The target is muconolactone D-isomerase, and the starting design is a 90-residue helical minibinder. Nothing here has been measured: every structure and every outcome is a computed prediction.

Target sequence: MKILAIEHDPPNVTEDQFTKPLLVEEAQRAWELYQAGIIRELYFRADRYEAVLVLECADVDEARSVLETLPLMREKLIGFELIPLVAYPGFARLFAPEATAIPSETGAQ

Starting design: SEAVRRVVIELIKQGRLEDAAIYHVKHKGKEGLRELVELMKKYAPKEAAIFKKKFSPKHPKNRAILKQRAEDEYGAGKEDLDELFELMQQ

Co-folded model of the target and the binder:
């Protein structure tokens, strides 16, 4: 399933806790998860360095366990809100028995 | 120096204020930081407001990341960024 992960930063962290070795380890782990297809999309917000991730996991518990492997999560310097996603159901309305079929060049309905 | 200033202004005009900041401190250190702030406000006022908020003391992670970028990309300038952050908050 797709799960949206939105970073929230905890209070009372200090700038010196974000060391180069820790940030390198964070980038390395994020890279591994991206190559494994667990992180499908990875962004920062444009207005702050807070991550927005699209995850591919079985459920929220797996997503949480995966995110805990991130060094900044392990050190409790960041947190995430996890939002499980479902498919948008509205397009089915376009293909109800009374609806107009969508044309295509191949004749598909 | 004049070539550096032209690159900085071009980056600012593109809204790339973080890139402009680390490029400036790489080549000029603390020199001309007040002018840098004025150029940001002149050519990219909306982006300058975002920069001010993003690098306020309330966001230590943001400050740390930009400093680490300066160190990674140029090997210098992270202490000079503290002065820029202070000038932006005034």
């Amino acid at each position: 399933m797709k799960i949206l992960a939105i970073e929230h930063d905890p209070p009372n962290v200090t700038e010196d806790q974000f060391t180069k070795p820790l940030l390198v380890e964070e980038a390395q782990r994020a890279w591994e998860l991206y190559q494994a297809g667990i992180i499908r999309e990875l962004y920062f917000r444009a207005d702050r360095y807070e991550a927005v991730l699209v995850l591919e996991c079985a459920d929220v518990d797996e997503a949480r366990s995966v995110l805990e492997t991130l060094p900044l999560m392990r050190e409790k310097l960041i947190g995430f809100e996890l939002i499980p996603l479902v498919a948008y159901p509205g397009f089915a309305r376009l293909f109800a028995p009374e609806a107009t079929a969508i044309p295509s060049e191949t004749g598909a309905q | 120096s004049e070539a550096v200033r032209r690159v900085v202004i071009e980056l600012i005009k593109q809204g790339r204020l973080e890139d402009a900041a680390i490029y400036h401190v790489k080549h000029k250190g603390k020199e001309g930081l007040r002018e840098l702030v004025e150029l940001m406000k002149k050519y990219a006022p909306k982006e300058a407001a975002i920069f001010k908020k993003k690098f306020s003391p309330k966001h230590p992670k943001n400050r740390a990341i930009l400093k680490q970028r300066a160190e990674d990309e140029y090997g210098a300038g992270k202490e000079d960024l503290d002065e820029l952050f202070e000038l932006m908050q005034q």

The binder sits mainly over the target's loops, with helix 5 making most of the contacts. Binder E18, F55, N62 and I65 gather around target Y49, while I50 meets target D47 and K54 lies along target D47, R48 and Y49. Binder K61 forms a salt bridge with target E7, touches target F18 and I78, and hydrogen bonds to the Y49 backbone, as does N62.

Elsewhere on helix 5, P60 covers target V13, T14 and E15, and A64 rests against target F18. Binder R63 and K67 flank target E15, with the like-charged binder D82 nearby. Binder Q68 reaches target K20 and L23, and D72 pairs with that same lysine.

Each mutant carries one binder edit and is compared with the working design, the best so far.

## Mutant 1: H59Y

H59Y — predicted call: better. The histidine, in the loop just before helix 5, has no lasting contact with the target. Tyrosine lies against target R48 and hydrogen bonds to it. An aromatic ring suits arginine's flat guanidinium group, so this new contact plausibly explains the gain. H59Y enters the working design.

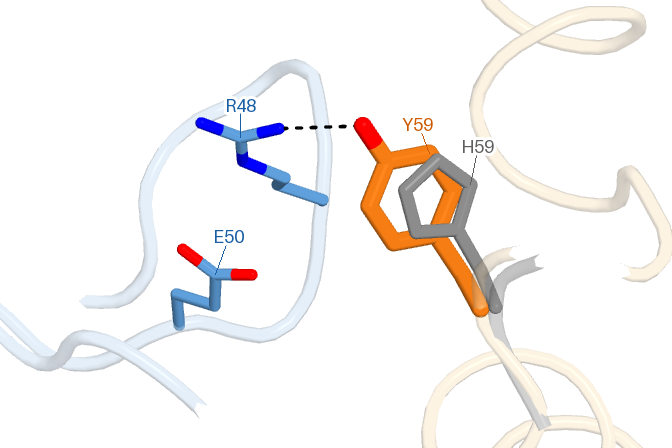
H59Y near target R48 and E50, with the old side chain in gray, the new one in orange and target residues in blue. These views use one predicted model apiece and draw its polar contacts as dashes; only those that persist from model to model count as bonds in the text.

## Mutant 2: F55Y

The F55Y variant's affinity for the target is estimated to be lower than that of the working design. The helix 4 phenylalanine rests against target Y49, but the mutant cannot be placed reliably on the target. The extra hydroxyl may be too bulky or too polar for this spot. F55 stays.

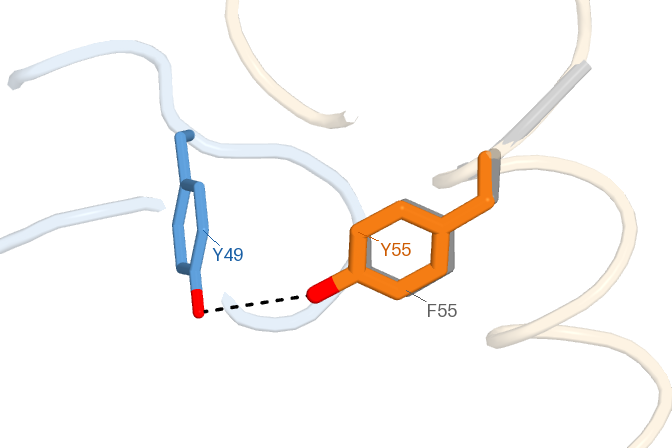
F55Y beside target Y49.

## Mutant 3: K67Y

The predicted effect of K67Y on binding is negative. On helix 5, lysine both touches target E15 and forms a salt bridge with it. Tyrosine keeps the touch but has no charge to offer, which is the likely cost. Elsewhere, binder K61 loses target I78, binder E18 gains packing with target Y49, and binder D82 no longer sits close to E15. The edit is dropped.

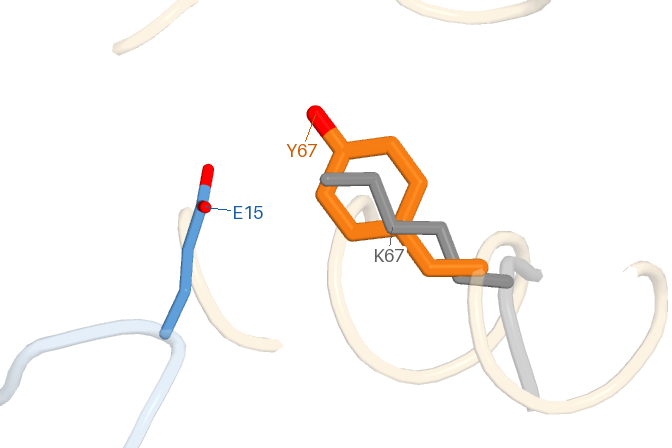
K67Y beside target E15.

## Mutant 4: E18L

For the E18L variant, we'd expect binding to be far weaker than the working design's. The glutamate on helix 2 hydrogen bonds to target Y49, which a leucine side chain cannot do. The modelled complex is too uncertain to read new contacts from, but losing that polar partner is a reasonable explanation. E18 is retained.

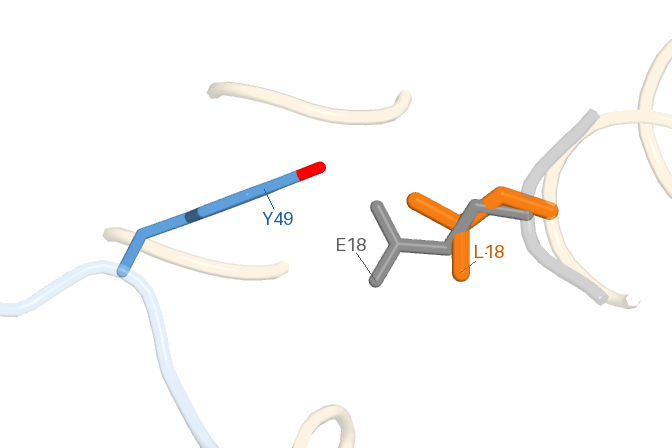
E18L beside target Y49.

## Mutant 5: D72S

D72S — predicted call: worse. The helix 5 aspartate forms a salt bridge with target K20, whereas the shorter, neutral serine only grazes it. Binder N62 also loses contact with target R48, so the decline may reflect either change or both. The working design keeps D72.

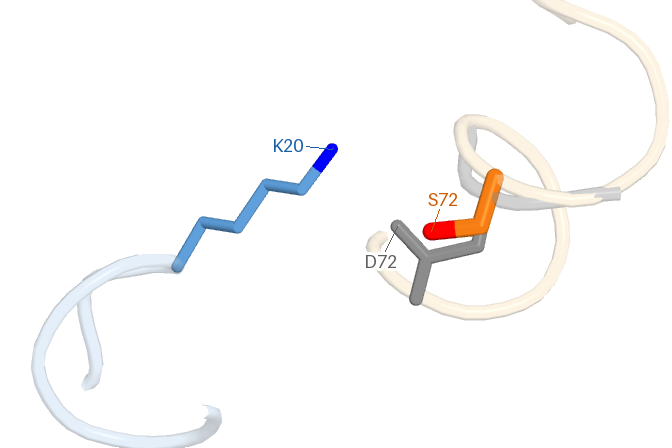
D72S near target K20.

## Mutant 6: K54M

The K54M variant's affinity is estimated to be lower than the working design's. From helix 4, methionine lies along target D47, R48 and Y49 just as lysine does, so the contacts alone do not explain the result. It lacks lysine's terminal amine, which may be useful near the acidic D47 and the loop's backbone. The edit is not kept.

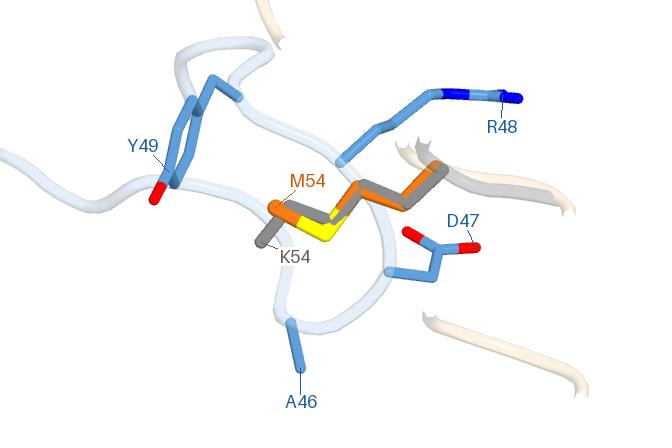
K54M alongside target A46, D47, R48 and Y49.

## Mutant 7: E18V

The modelled effect of E18V on binding is negative. Valine scarcely reaches target Y49 and cannot replace glutamate's hydrogen bond. A salt bridge that binder K61 makes with target D9 in the working design also disappears. With both valine and leucine faring worse, this position appears to need a hydrogen-bonding side chain. Glutamate stays.

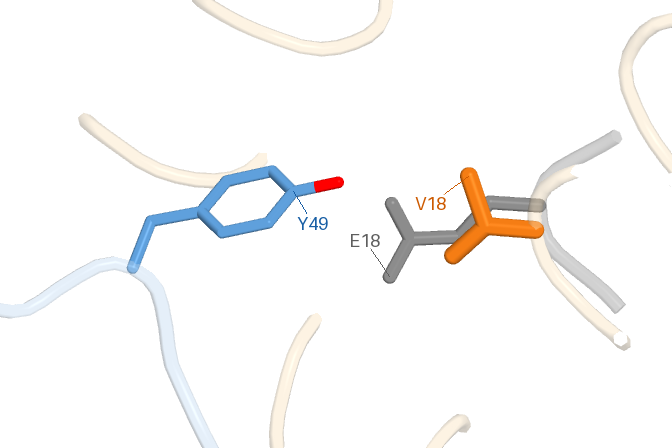
E18V near target Y49.

## Mutant 8: K54R

For K54R, we'd expect much weaker binding than the working design's. Lysine's fit along target D47, R48 and Y49 gives way to an uncertain binding arrangement. Arginine preserves the charge, but its broader head may be hard to accommodate beside target R48. Taken with methionine, this suggests that the site favors both lysine's slim shape and its amine. K54 remains.

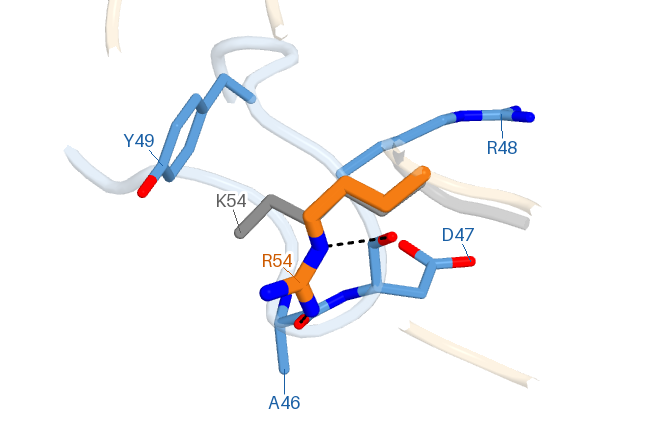
K54R alongside target A46, D47, R48 and Y49.

## Mutant 9: I22L

I22L — predicted call: better. Neither side chain at this helix 2 position makes sustained contact with the target. The differences appear on helix 5, where binder R69 gains a hydrogen bond to target Y49 and binder D72 loses its salt bridge with target K20. Leucine may alter how the binder's helices settle together, an indirect effect. The gain also suggests that the K20 bridge is dispensable. I22L joins H59Y in the working design.

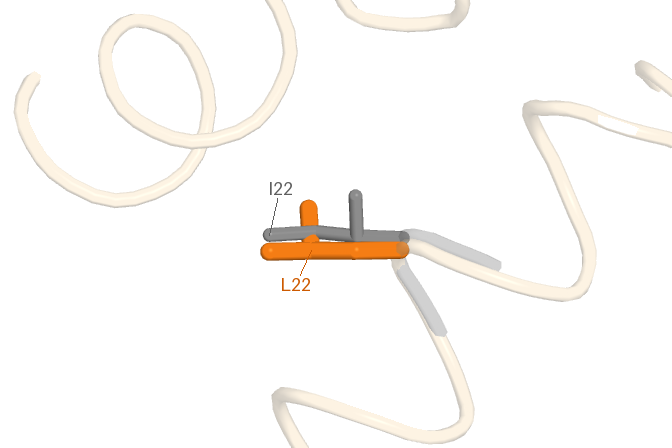
I22L, with no target residue close enough to be drawn.

## Mutant 10: F55E

The F55E variant's affinity is estimated to be far lower than the working design's. Glutamate replaces the ring that rests against target Y49 with a charged group, and no dependable placement emerges. Both substitutions here add polarity and both lose ground, so a nonpolar surface is probably what suits this side of Y49. The edit is discarded.

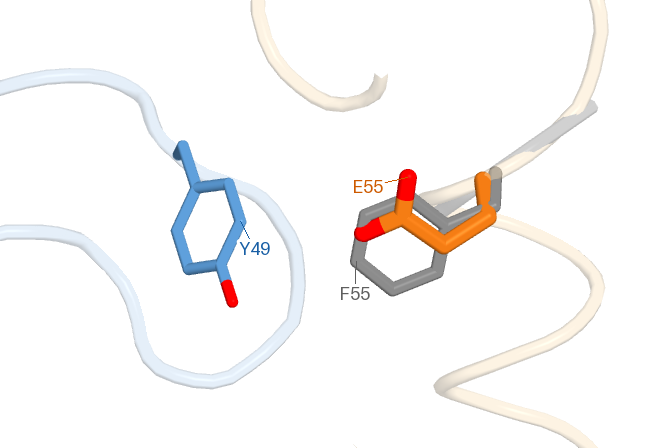
F55E beside target Y49.

## Mutant 11: K67E

The computed effect of K67E on binding is strongly negative. Lysine's salt bridge partner is target E15, and the edit puts a second carboxylate in front of it, with binder D82 already nearby. The mutant's position on the target is unresolved, but repulsion fits the pattern: removing the positive charge hurts, and reversing it hurts more. K67 stays.

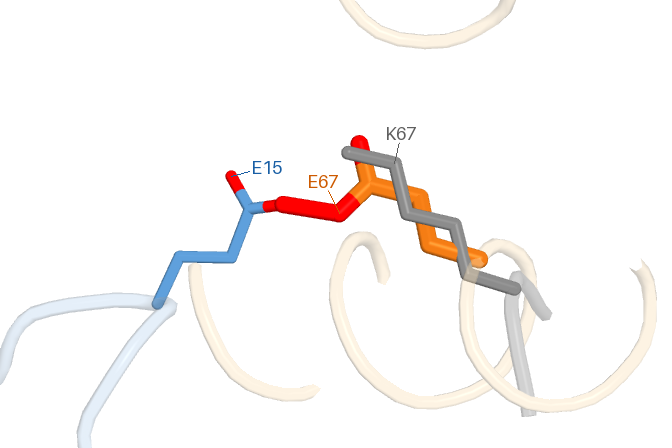
K67E near target E15.

## Mutant 12: N62S

For the N62S variant, we'd expect binding to be far stronger than the working design's. On helix 5, asparagine touches target R48 and Y49 and hydrogen bonds to the Y49 backbone. Serine gives up R48 but keeps both interactions with Y49. Binder I65 now reaches target F44, while binder K61 loses its bridge to target D9. The smaller side chain may let the helix seat more snugly without sacrificing the hydrogen bond. N62S is carried forward with H59Y and I22L.

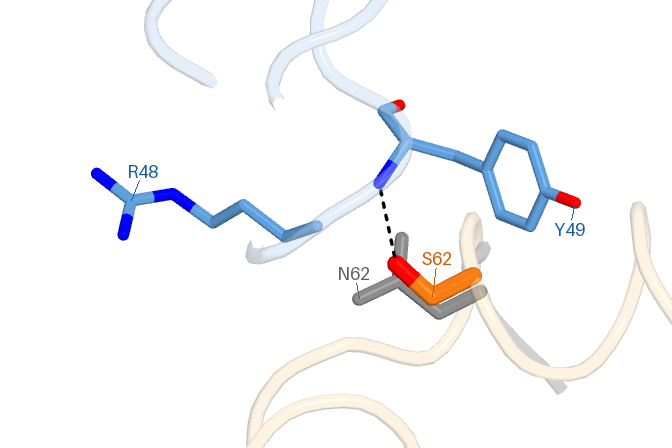
N62S beside target R48 and Y49.

## Mutant 13: A64K

A64K — predicted call: worse. Alanine on helix 5 touches only target F18, while lysine extends to target E15 and L23 as well. No salt bridge accompanies the wider reach, and binder R63 loses its contact with E15. A long, charged side chain may fit poorly by the hydrophobic F18 and L23 and disturb its neighbor. A64 is kept.

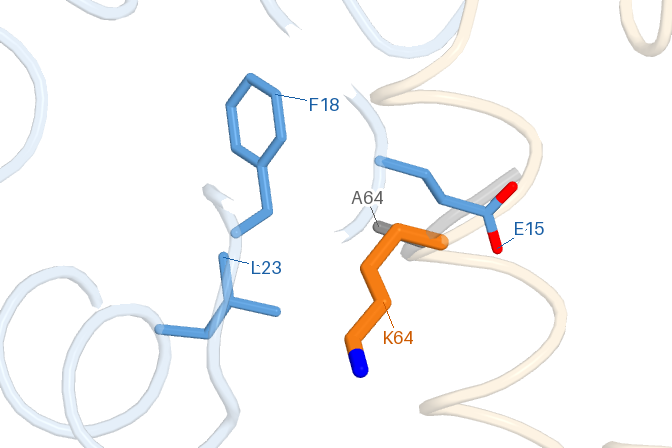
A64K among target E15, F18 and L23.

## Mutant 14: Y59N

The Y59N variant's affinity is estimated to be lower than the working design's. By now the loop tyrosine lies against target R48 without its earlier hydrogen bond. Asparagine, like the original histidine, holds no persistent contact, which suggests that the larger ring's reach is what helps. Y59 stays.

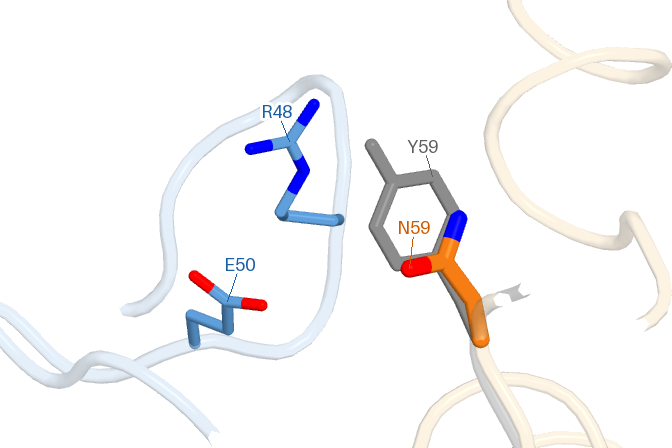
Y59N near target R48 and E50.

## Mutant 15: R63G

The predicted effect of R63G on binding is strongly negative. Arginine lies against target E15, which glycine hardly meets. Binder R69 also loses its hydrogen bond to target Y49, and the return of the bridge from binder D72 to target K20 does not compensate. Glycine removes a positive charge near E15 and may loosen helix 5, and this mutant cannot separate those effects. The edit is dropped.

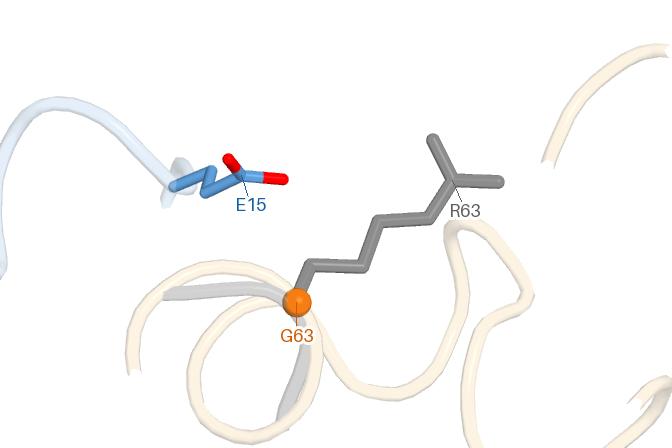
R63G near target E15.

## Mutant 16: I50E

For I50E, we'd expect binding on par with the working design's. The helix 4 isoleucine touches target D47, and glutamate makes no regular contact in its place. The original contact therefore seems to contribute little. With no gain, the working design keeps I50.

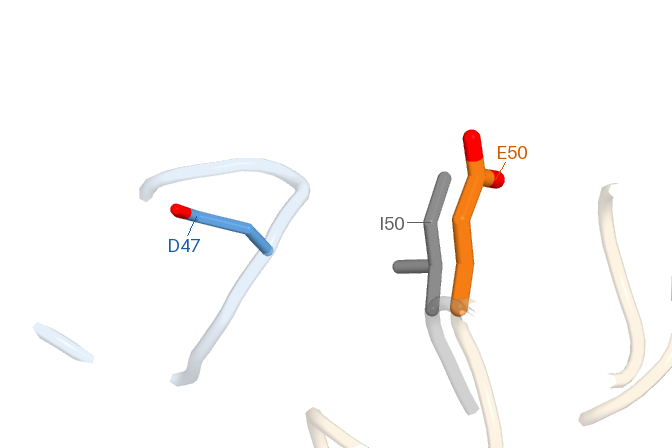
I50E near target D47.

## Mutant 17: S62I

S62I — predicted call: far worse. Serine sits against target Y49 and hydrogen bonds to its backbone, whereas the isoleucine mutant yields no trustworthy complex. Isoleucine is branched and nonpolar, so it probably crowds a site where asparagine is tolerated and the smaller serine does best. S62 stays.

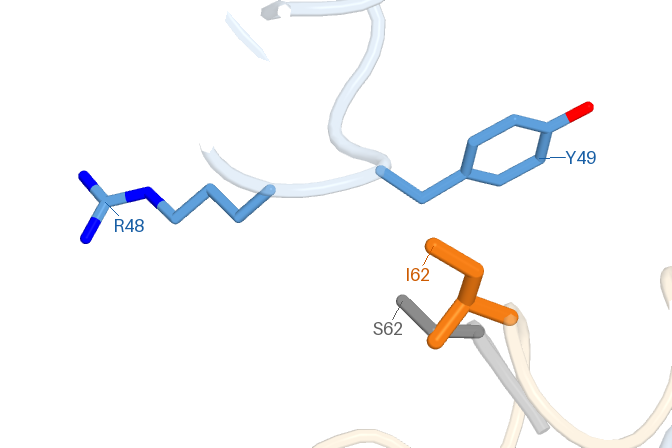
S62I beside target R48 and Y49.

## The resulting design

The best design overall carries I22L, H59Y and N62S. It is predicted to bind far better than the start, and its interface is modelled with confidence.

Final sequence: SEAVRRVVIELIKQGRLEDAALYHVKHKGKEGLRELVELMKKYAPKEAAIFKKKFSPKYPKSRAILKQRAEDEYGAGKEDLDELFELMQQ

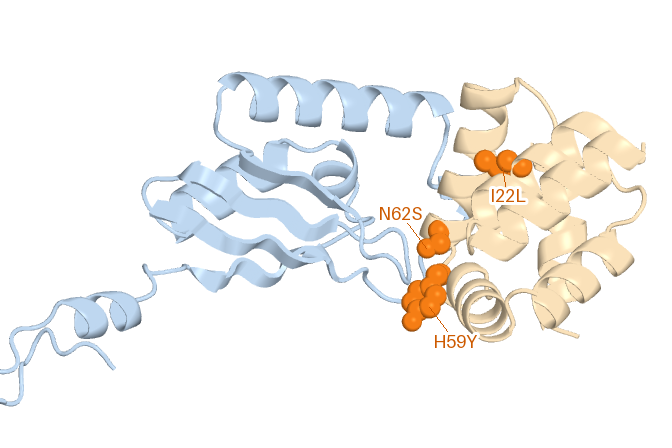
The whole final complex, with the target in pale blue, the binder in pale orange and the side chains that differ from the start as orange spheres.

## What this target wants

The predictions favor a binder built around target Y49, with a hydrogen-bonding glutamate at binder position 18, a nonpolar phenylalanine at 55 and a small, polar serine at 62. Tyrosine is preferred at 59, against target R48. So is lysine at 54, which in the final model also hydrogen bonds to the backbone of target A46. Binder P60, K61, I65, Q68 and R69 contribute contacts but are untested.

Around target E15, the predictions favor keeping binder K67 and R63, with a compact alanine at 64 against target F18. Leucine at 22 appears to help indirectly. Position 50 tolerates glutamate, and aspartate beats serine at 72, although its salt bridge is absent from the final model.

The changes predicted to cost most are leucine at 18, arginine at 54, an acid at 55 or 67, isoleucine at 62 and glycine at 63.